Designing a nanobody against a lipoprotein-sorting protein

An arginine stands on a beta strand of the outer membrane lipoprotein-sorting protein from Geobacteraceae, at a site that also takes in a helix and some methionine-bearing loops. This site was the target for a 119-residue nanobody. Nothing was measured in the lab: all structures and binding effects here are computational predictions.

Target sequence: MRHLKTIVRTALAAGLLTAMLSSVCQAEEAASGQLNRIVAAVFAAYGGEQEVAKVRSVVAKGSIVDFMKDKQGAYARYYARPQKLRIEIMPDQGGEVRVLDGMRGWQGSTEALREARPVTIQSMHYQYGYLDLPMGLADRSYGVSYQGRKEYQGKPYDLLHVEVKGAPQLRVFIDPETHLIARVAADFNMGMGSSELSTVYEDFRRVGKVLFPHRLVNYAGNMKLSVISLSELQVNSDIPKEMFAPGMGTYQ

Starting nanobody: QVQLQESGGGLVQAGGSLRLSCAASGITLSNTDMAWYRQTPGKQRERIAIIYIDGSIYYVDSVKGRFTISRDDAKNTMYLQMNSLIPEDTAVYYCNLKFFSPYRDTNFWGRGTQVTVSS

Folding the sequences together gives this model.
């Protein structure tokens, strides 16, 4: 009687534990399977995982419309993996320059760069993601999790949470019909409160074998801040290392 | 369109008090460094008080202990309480917001409000 009750309890507990572990494994396998399908569709839409993985650098140029200042200016972006970014906005004299190299960043004019504040460095890592998200998914350097199908402004999206080093957690909205990144949002902790910054990705064009967004619309909450319109984009060109450093003087 | 409107300036006797307000529209204060500047005739504009985006506060020595900077997020308004005023405090006072965004920082300035301290 004791041995039978012990055997039945042990077998029942093992059966329940096995069923619970099997159910957890099936749930994890289903969630991982959905993530893998979404990411595979993203790679296919962008030009294929192998072609995406070949991107090491981008030089993109165009214009920016600044709705806070009601002005337009020249825009340049220099991007190199890993974690190198230079942004130039040239409306007039000296312009605005931001430089990121790993966990260090600088901001100012072409004539004088100063070390950036921590929150500005976080924002530069967010901007680094404008181009890097497909590449970071391809090399699996990001922490990625699927958050389900979520509605935004009356439209359904596949929502990913993406961990990019140096940025706040990214909320990445994948269009379930095109499989392209349609929107990215992040909450910046400003010490006294948090603020949502977001970017809408539009006007995808193929450069070589890979798609790139050529229109980026930036928001703080519901307030439109700017529109970046790219007119030229070069993939894997050589970028001098000095472009990602706090240089002195004017270079034209 | 971002606009900053200062109010609360005027004429006051030495030893008196004033409270300046800076009401912001088209922007929220949560993404900003917020500061008060003043300018006397023939001198450069100086920053006298700031609330940094992380909530830390700094004052220049000439106003420390007499002036208090604060904010009211519900009213989207920054304040400068000025106590124990002296004639050397006579100036045009400007509010300043520096807004942080993913791609650039932007400064906004009010038109200024006159403070005159009579002896």
């Amino acid at each position: 009687m004791r041995h039978l009750k012990t055997i039945v309890r042990t077998a029942l507990a093992a059966g329940l534990l096995t069923a619970m572990l099997s159910s957890v494994c099936q749930a994890e396998e289903a969630a991982s399977g959905q993530l893998n399908r979404i990411v595979a569709a993203v790679f296919a839409a962008y030009g294929g995982e192998q072609e995406v993985a070949k991107v090491r650098s981008v030089v993109a140029k165009g214009s920016i419309v600044d709705f806070m200042k009601d002005k337009q200016g020249a825009y340049a972006r220099y991007y190199a993996r890993p974690q190198k970014l230079r942004i130039e906005i040239m409306p007039d004299q000296g312009g605005e320059v931001r430089v990121l190299d790993g966990m260090r960043g600088w901001q100012g004019s072409t004539e004088a760069l100063r070390e950036a504040r921590p929150v500005t460095i976080q924002s530069m890592h967010y901007q680094y993601g404008y181009l890097d998200l497909p590449m970071g998914l391809a090399d699996r350097s990001y922490g990625v999790s699927y958050q389900g199908r979520k509605e935004y402004q009356g439209k359904p999206y596949d929502l990913l949470h993406v961990e990019v080093k140096g940025a706040p957690q990214l909320r990445v909205f994948i269009d379930p019909e095109t499989h392209l990144i349609a929107r990215v949002a992040a909450d910046f902790n400003m010490g006294m409160g948090s603020s949502e910054l977001s970017t809408v990705y539009e006007d995808f064009r193929r450069v070589g074998k890979v798609l790139f967004p050529h229109r980026l619309v930036n928001y703080a909450g519901n307030m439109k801040l700017s529109v970046i319109s790219l007119s030229e984009l070069q993939v894997n060109s050589d970028i001098p290392k000095e472009m990602f450093a706090p240089g002195m003087g004017t270079y034209q | 369109q971002v606009q900053l409107q200062e109010s609360g300036g005027g004429l006051v006797q030495a030893g008196g008090s004033l409270r300046l307000s800076c009401a912001a529209s088209g922007i929220t204060l949560s993404n900003t460094d917020m500061a008060w500047y003043r300018q006397t005739p023939g001198k450069q504009r100086e920053r006298i008080a700031i609330i940094y985006i992380d909530g830390s506060i700094y004052y220049v020595d000439s106003v420390k202990g007499r002036f208090t900077i604060s904010r009211d997020d519900a009213k989207n308004t920054m304040y400068l309480q000025m106590n124990s005023l002296i004639p050397e405090d006579t100036a045009v006072y400007y509010c300043n917001l520096k807004f942080f965004s993913p791609y650039r920082d932007t400064n906004f300035w009010g038109r200024g409000t006159q403070v005159t301290v009579s002896s």

Residues are numbered sequentially along each chain, not by an antibody scheme. Each mutant was built from the best design so far, called the parent sequence, and compared with it. The starting nanobody could not be placed on the target with confidence.

1. The first mutant changed Phe99 to Ala in CDR3, the nanobody's third binding loop, where no contacts could yet be assigned. With this substitution, binding was expected to decrease relative to the parent sequence. The mutant also lacked a reliable pose, so the cost of removing the aromatic ring could not be traced to any contact. Phe99 stayed.

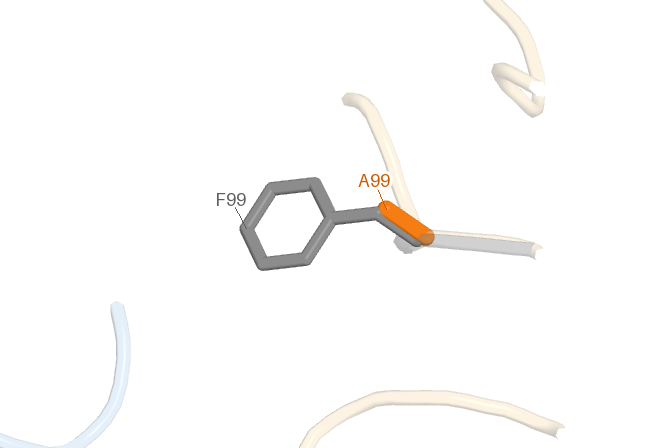
Phe99 to Ala, with the old binder laid onto the new pose; close-ups show old side chains in gray, new ones in orange and target residues in blue, though none is near enough here. Only one of the repeated predictions is pictured each time, with dashes for its possible hydrogen bonds; only those that persist from model to model count as bonds in the text.

2. Next came Ser30 to Asp in CDR1, another position without a known partner. Following this change, the target was predicted to be bound about as well as before. The added negative charge did not settle the pose, and the parent sequence was retained.

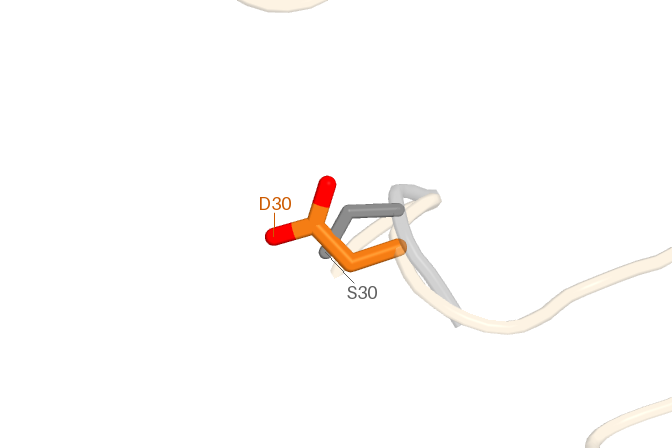
Ser30 to Asp, with the old binder laid onto the new pose and no target residue near enough to draw.

3. Asn107 to Gly removed a CDR3 side chain that had no assignable contacts. In the model, this mutant was neither a stronger nor a weaker binder. The backbone of Gly107 hydrogen-bonded to the target's Lys69, but that brought no clear advantage and the substitution was left behind.

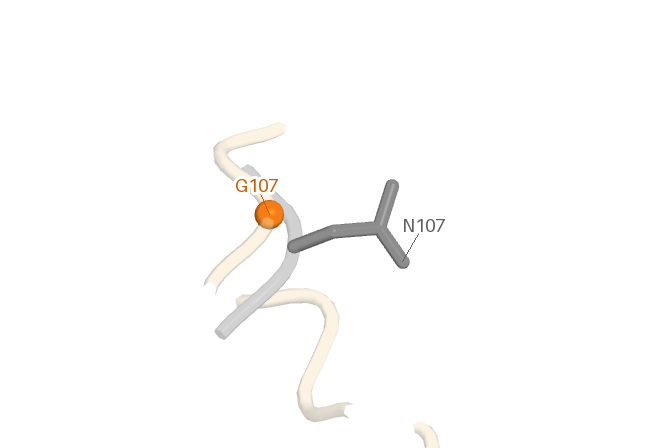
Asn107 to Gly, with no target residue within drawing range.

4. Tyr52 to Glu in CDR2 was paired with Pro102 to Lys in CDR3, neither old residue having a defined place on the target. Together they were expected to lower affinity. The pose remained uncertain, leaving no way to tell whether the new charges or the lost rings were responsible. Neither was kept.

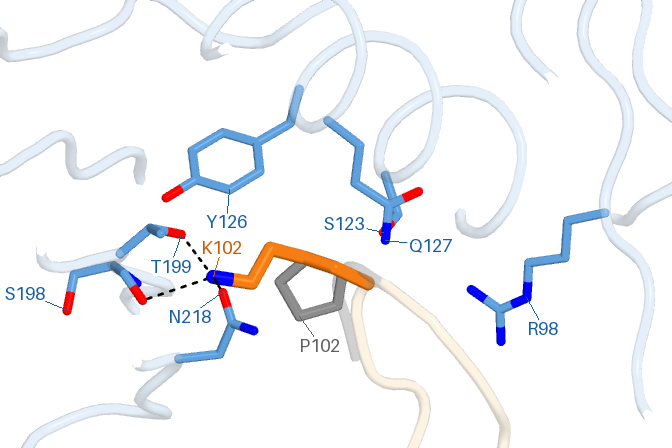
Pro102 to Lys, with target residues including Arg98, Ser123, Tyr126 and Gln127.

5. Asp105 to Pro replaced a CDR3 acid whose partners were still unknown. Set against the parent sequence, predicted binding was weaker. Proline removes both the charge and the backbone NH, and either might have mattered, but there was no trustworthy pose to check. Asp105 remained.

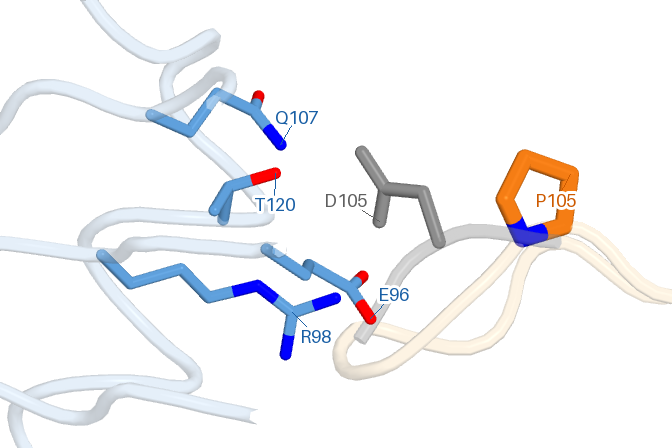
Asp105 to Pro, beside the target's Glu96, Arg98, Gln107 and Thr120.

6. Ser30 to Asp returned, now with Tyr103 to Thr and Arg104 to Thr in CDR3. None of the old residues had established contacts. With all three in place, binding was expected to increase, and a defined pose emerged. Thr103 rested against the target's Ile64 and hydrogen-bonded to its Ser226, Thr104 hydrogen-bonded to its Glu96, and Asp30 grazed its Ser195. Since Asp30 alone had made little difference, the compact threonines may have helped CDR3 fit against the strands, though neither was tested alone. This mutant became the parent sequence.

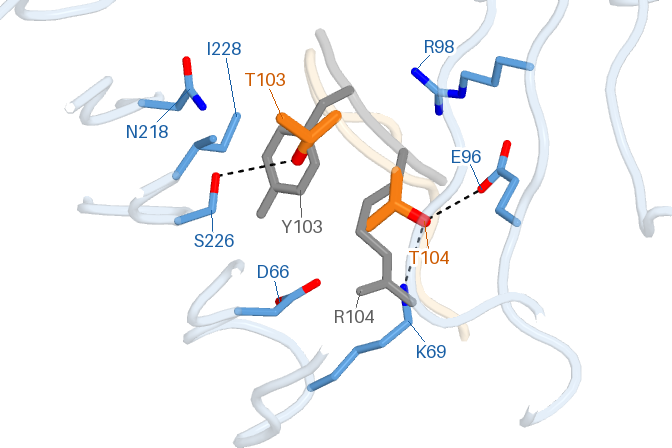
Tyr103 to Thr and Arg104 to Thr, with target residues including Asp66, Lys69, Glu96, Arg98 and Ser226.

7. Asn31 to Met in CDR1 came with Asp105 to Tyr. Asn31 had hydrogen-bonded to the target's Ser195. Asp105, although close to the like charge of the target's Glu96, had formed a salt bridge with that chain's Arg98, a hydrogen bond to its Gln107, and backbone hydrogen bonds to its Lys69 and Glu96. After these substitutions, the target was predicted to be bound far more poorly. The defined pose disappeared. Losing the well-connected aspartate was a plausible cause, though Met31 could have contributed. Both substitutions were dropped.

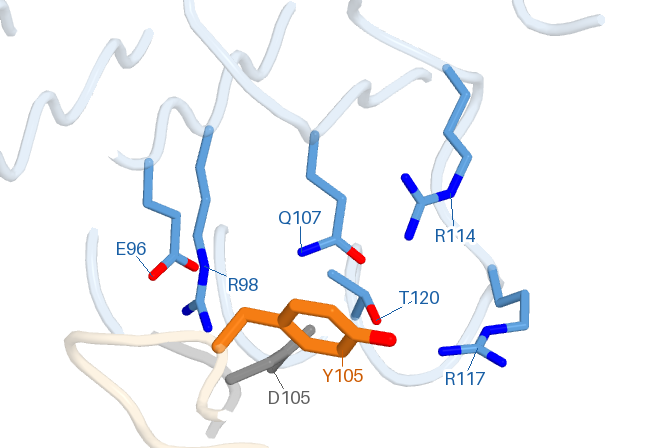
Asp105 to Tyr, near target residues including Glu96, Arg98, Gln107 and Arg117.

8. This mutant combined Asn31 to Phe with Ile53 to Val in CDR2. Asn31 had its hydrogen bond to the target's Ser195, while Ile53 lay against the target's Val119 and Met190. The mutant was modelled as the stronger binder. Phe31 settled among the target's Met190, Ser195, Leu197 and Ala220, and Val53 still touched Met190. The nanobody's Asp30 gained a hydrogen bond to Ser195, while a few contacts elsewhere fell away. An aromatic ring probably suited this largely nonpolar patch better than an amide, although the valine's share was not isolated. Both were carried forward.

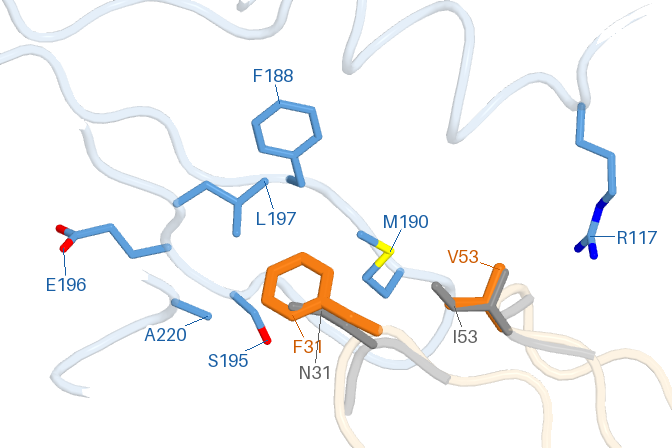
Asn31 to Phe and Ile53 to Val, with target residues including Phe188, Met190, Ser195, Leu197 and Ala220.

9. Three positions reverted to their starting residues: Asp30 to Ser, Val53 to Ile and Thr103 to Tyr. Asp30 had touched and hydrogen-bonded to the target's Ser195, and Val53 had met its Met190. Thr103 had leaned on the target's Ile64 and Ile89, with a backbone hydrogen bond to its Arg98. The reversions were expected to reduce affinity. Ser30 kept the hydrogen bond and Ile53 regained the target's Val119, but Tyr103 touched only Ile89. That suggested a poorer fit for the large ring, without proving it. The parent sequence stood.

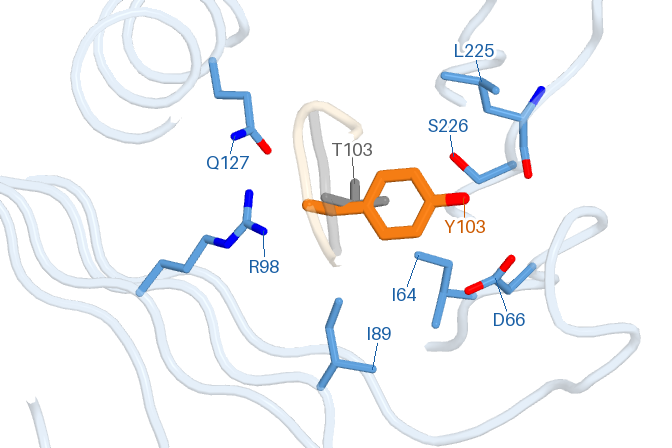
Thr103 to Tyr, among target residues including Ile64, Asp66, Ile89 and Arg98.

10. Ser101 to Gly altered a CDR3 residue that had hydrogen-bonded to the target's Arg98 through its backbone. Compared with the parent sequence, computed binding was stronger. Gly101 preserved that bond while its neighbors shifted. Pro102 traded the target's Gln127 and Leu197 for Asn218, Thr103 left the target's Ile64, and Thr104 gained a hydrogen bond to the target's Lys69. Glycine's small size and backbone freedom may have let the loop seat more comfortably. This became the new parent sequence.

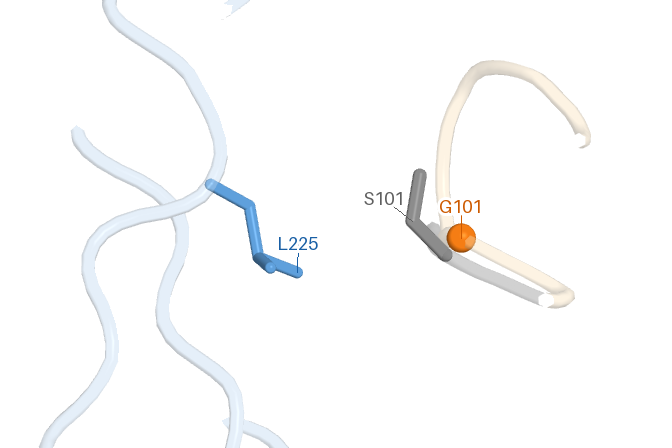
Ser101 to Gly, next to the target's Leu225.

11. Phe31 to Ser, Tyr52 to Gln and Pro102 to Tyr changed all three loops. On the target, Phe31 had covered Phe188, Met190, Ser195, Leu197 and Ala220, and Tyr52 had only brushed Arg117. Pro102 had sat against the target's Asn218 and Leu225, its backbone bonded to that chain's Arg98. For this mutant, binding was expected to fall sharply. Ser31 reached only Met190, Gln52 still brushed Arg117, and the nanobody's Ile27 and Asp30 lost their contacts. Tyr102 moved onto the target's Leu197 and added backbone hydrogen bonds to its Ser123 and Gln127. These apparently could not offset the lost packing, and the mutant was discarded.

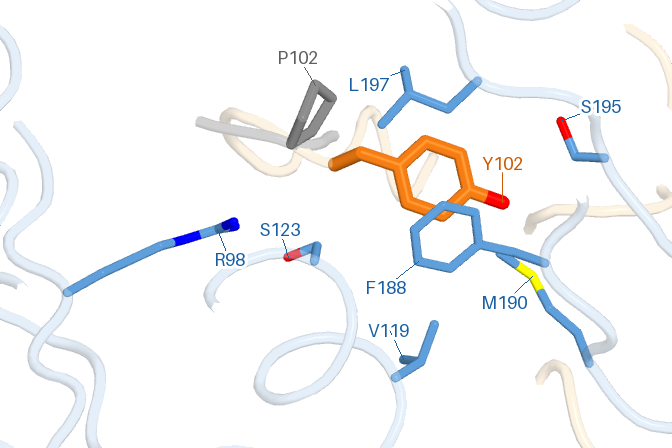
Pro102 to Tyr, with target residues including Arg98, Ser123, Phe188 and Leu197.

12. Thr104 to Tyr was joined by Phe108 to Ser, both in CDR3. Thr104 had hydrogen-bonded to the target's Asp66 and Lys69 and touched its Ile89 and Glu96, while Phe108 had rested on its Met68. Following this pair, the target was predicted to be held much less tightly. Tyr104 touched the same residues but no longer hydrogen-bonded to Lys69, and Ser108 found no steady partner. The nanobody's Asp105 and Thr106 also lost their bonds to Lys69, and its Phe99 left the target's Met223. Both the disrupted lysine network and the missing ring may have hurt. Neither substitution was adopted.

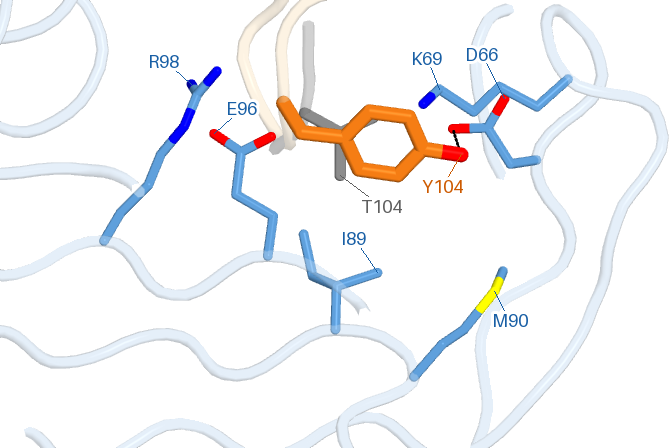
Thr104 to Tyr, with target residues including Asp66, Lys69, Ile89 and Glu96.

13. Thr106 to Asn changed a CDR3 residue that had lain against the target's Met68 and Lys69 and hydrogen-bonded to the latter. This mutant was the weaker binder in the prediction. Asn106 kept those contacts, but the nanobody's Thr104 lost its own bond to Lys69. Threonine's branched shape may have supported the local loop geometry better, and it was retained.

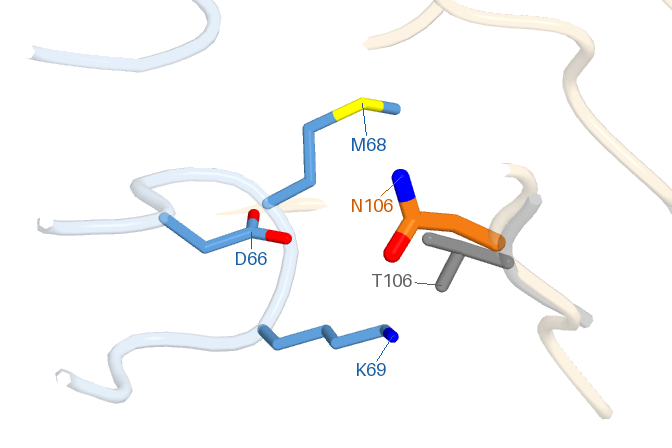
Thr106 to Asn, beside the target's Asp66, Met68 and Lys69.

14. Val53 to Phe was combined with Gly101 to Arg. In the parent sequence, Val53 touched the target's Val119 and Met190, and Gly101 made its backbone bond to the target's Arg98. The pair was expected to lower affinity greatly. No reliable pose remained. Either large side chain could have crowded the interface, and Arg101 would also have put a positive charge near Arg98. Neither was kept.

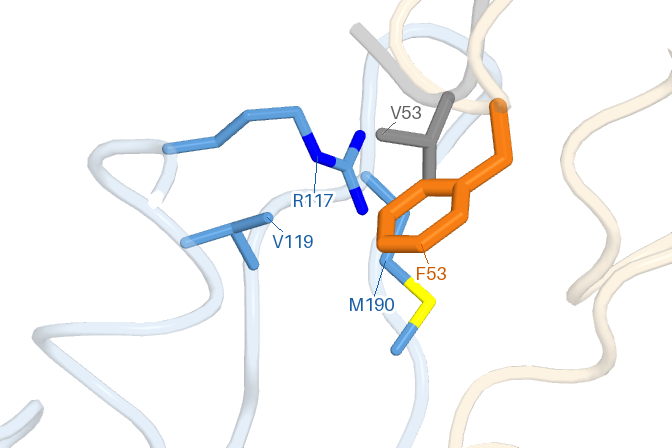
Val53 to Phe, near the target's Arg117, Val119 and Met190.

The best design overall was mutant 10, carrying Asp30, Phe31, Val53, Gly101, Thr103 and Thr104. It was predicted to bind far better than the starting nanobody, with moderate confidence in the modelled interface.

Final nanobody: QVQLQESGGGLVQAGGSLRLSCAASGITLDFTDMAWYRQTPGKQRERIAIIYVDGSIYYVDSVKGRFTISRDDAKNTMYLQMNSLIPEDTAVYYCNLKFFGPTTDTNFWGRGTQVTVSS

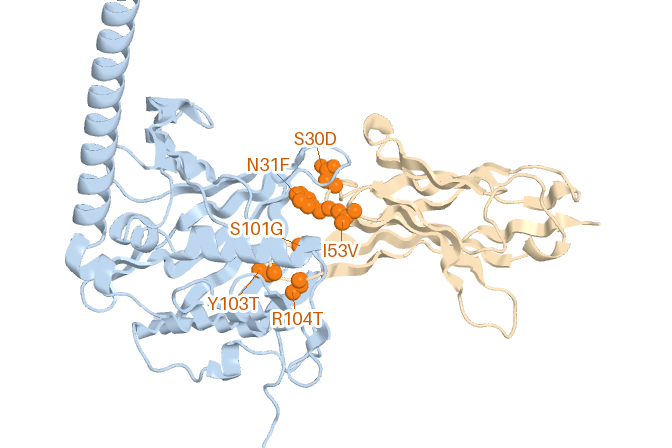
The final complex, with the target in pale blue, the binder in pale orange and side chains that differ from the start as orange spheres.

For this target, the predictions favor a compact CDR3 that meets the target's Arg98 with the backbone of nanobody positions 101 to 103 and with an acid at 105. They favor glycine at 101, proline at 102, and small hydroxyl-bearing threonines at 103, 104 and 106, the last two bonding to the target's Lys69.

Around this polar center, they favor nonpolar packing: an aromatic at nanobody position 31 for the target's Phe188, Met190 and Leu197, a modest aliphatic residue at 53 for its Val119 and Met190, and phenylalanines at 99 and 108 for its Met68. They argue against bulky replacements at 53 or from 101 to 104, removing the acid at 105, and shrinking the rings at 31, 99 or 108, though most of these warnings rest on combined substitutions.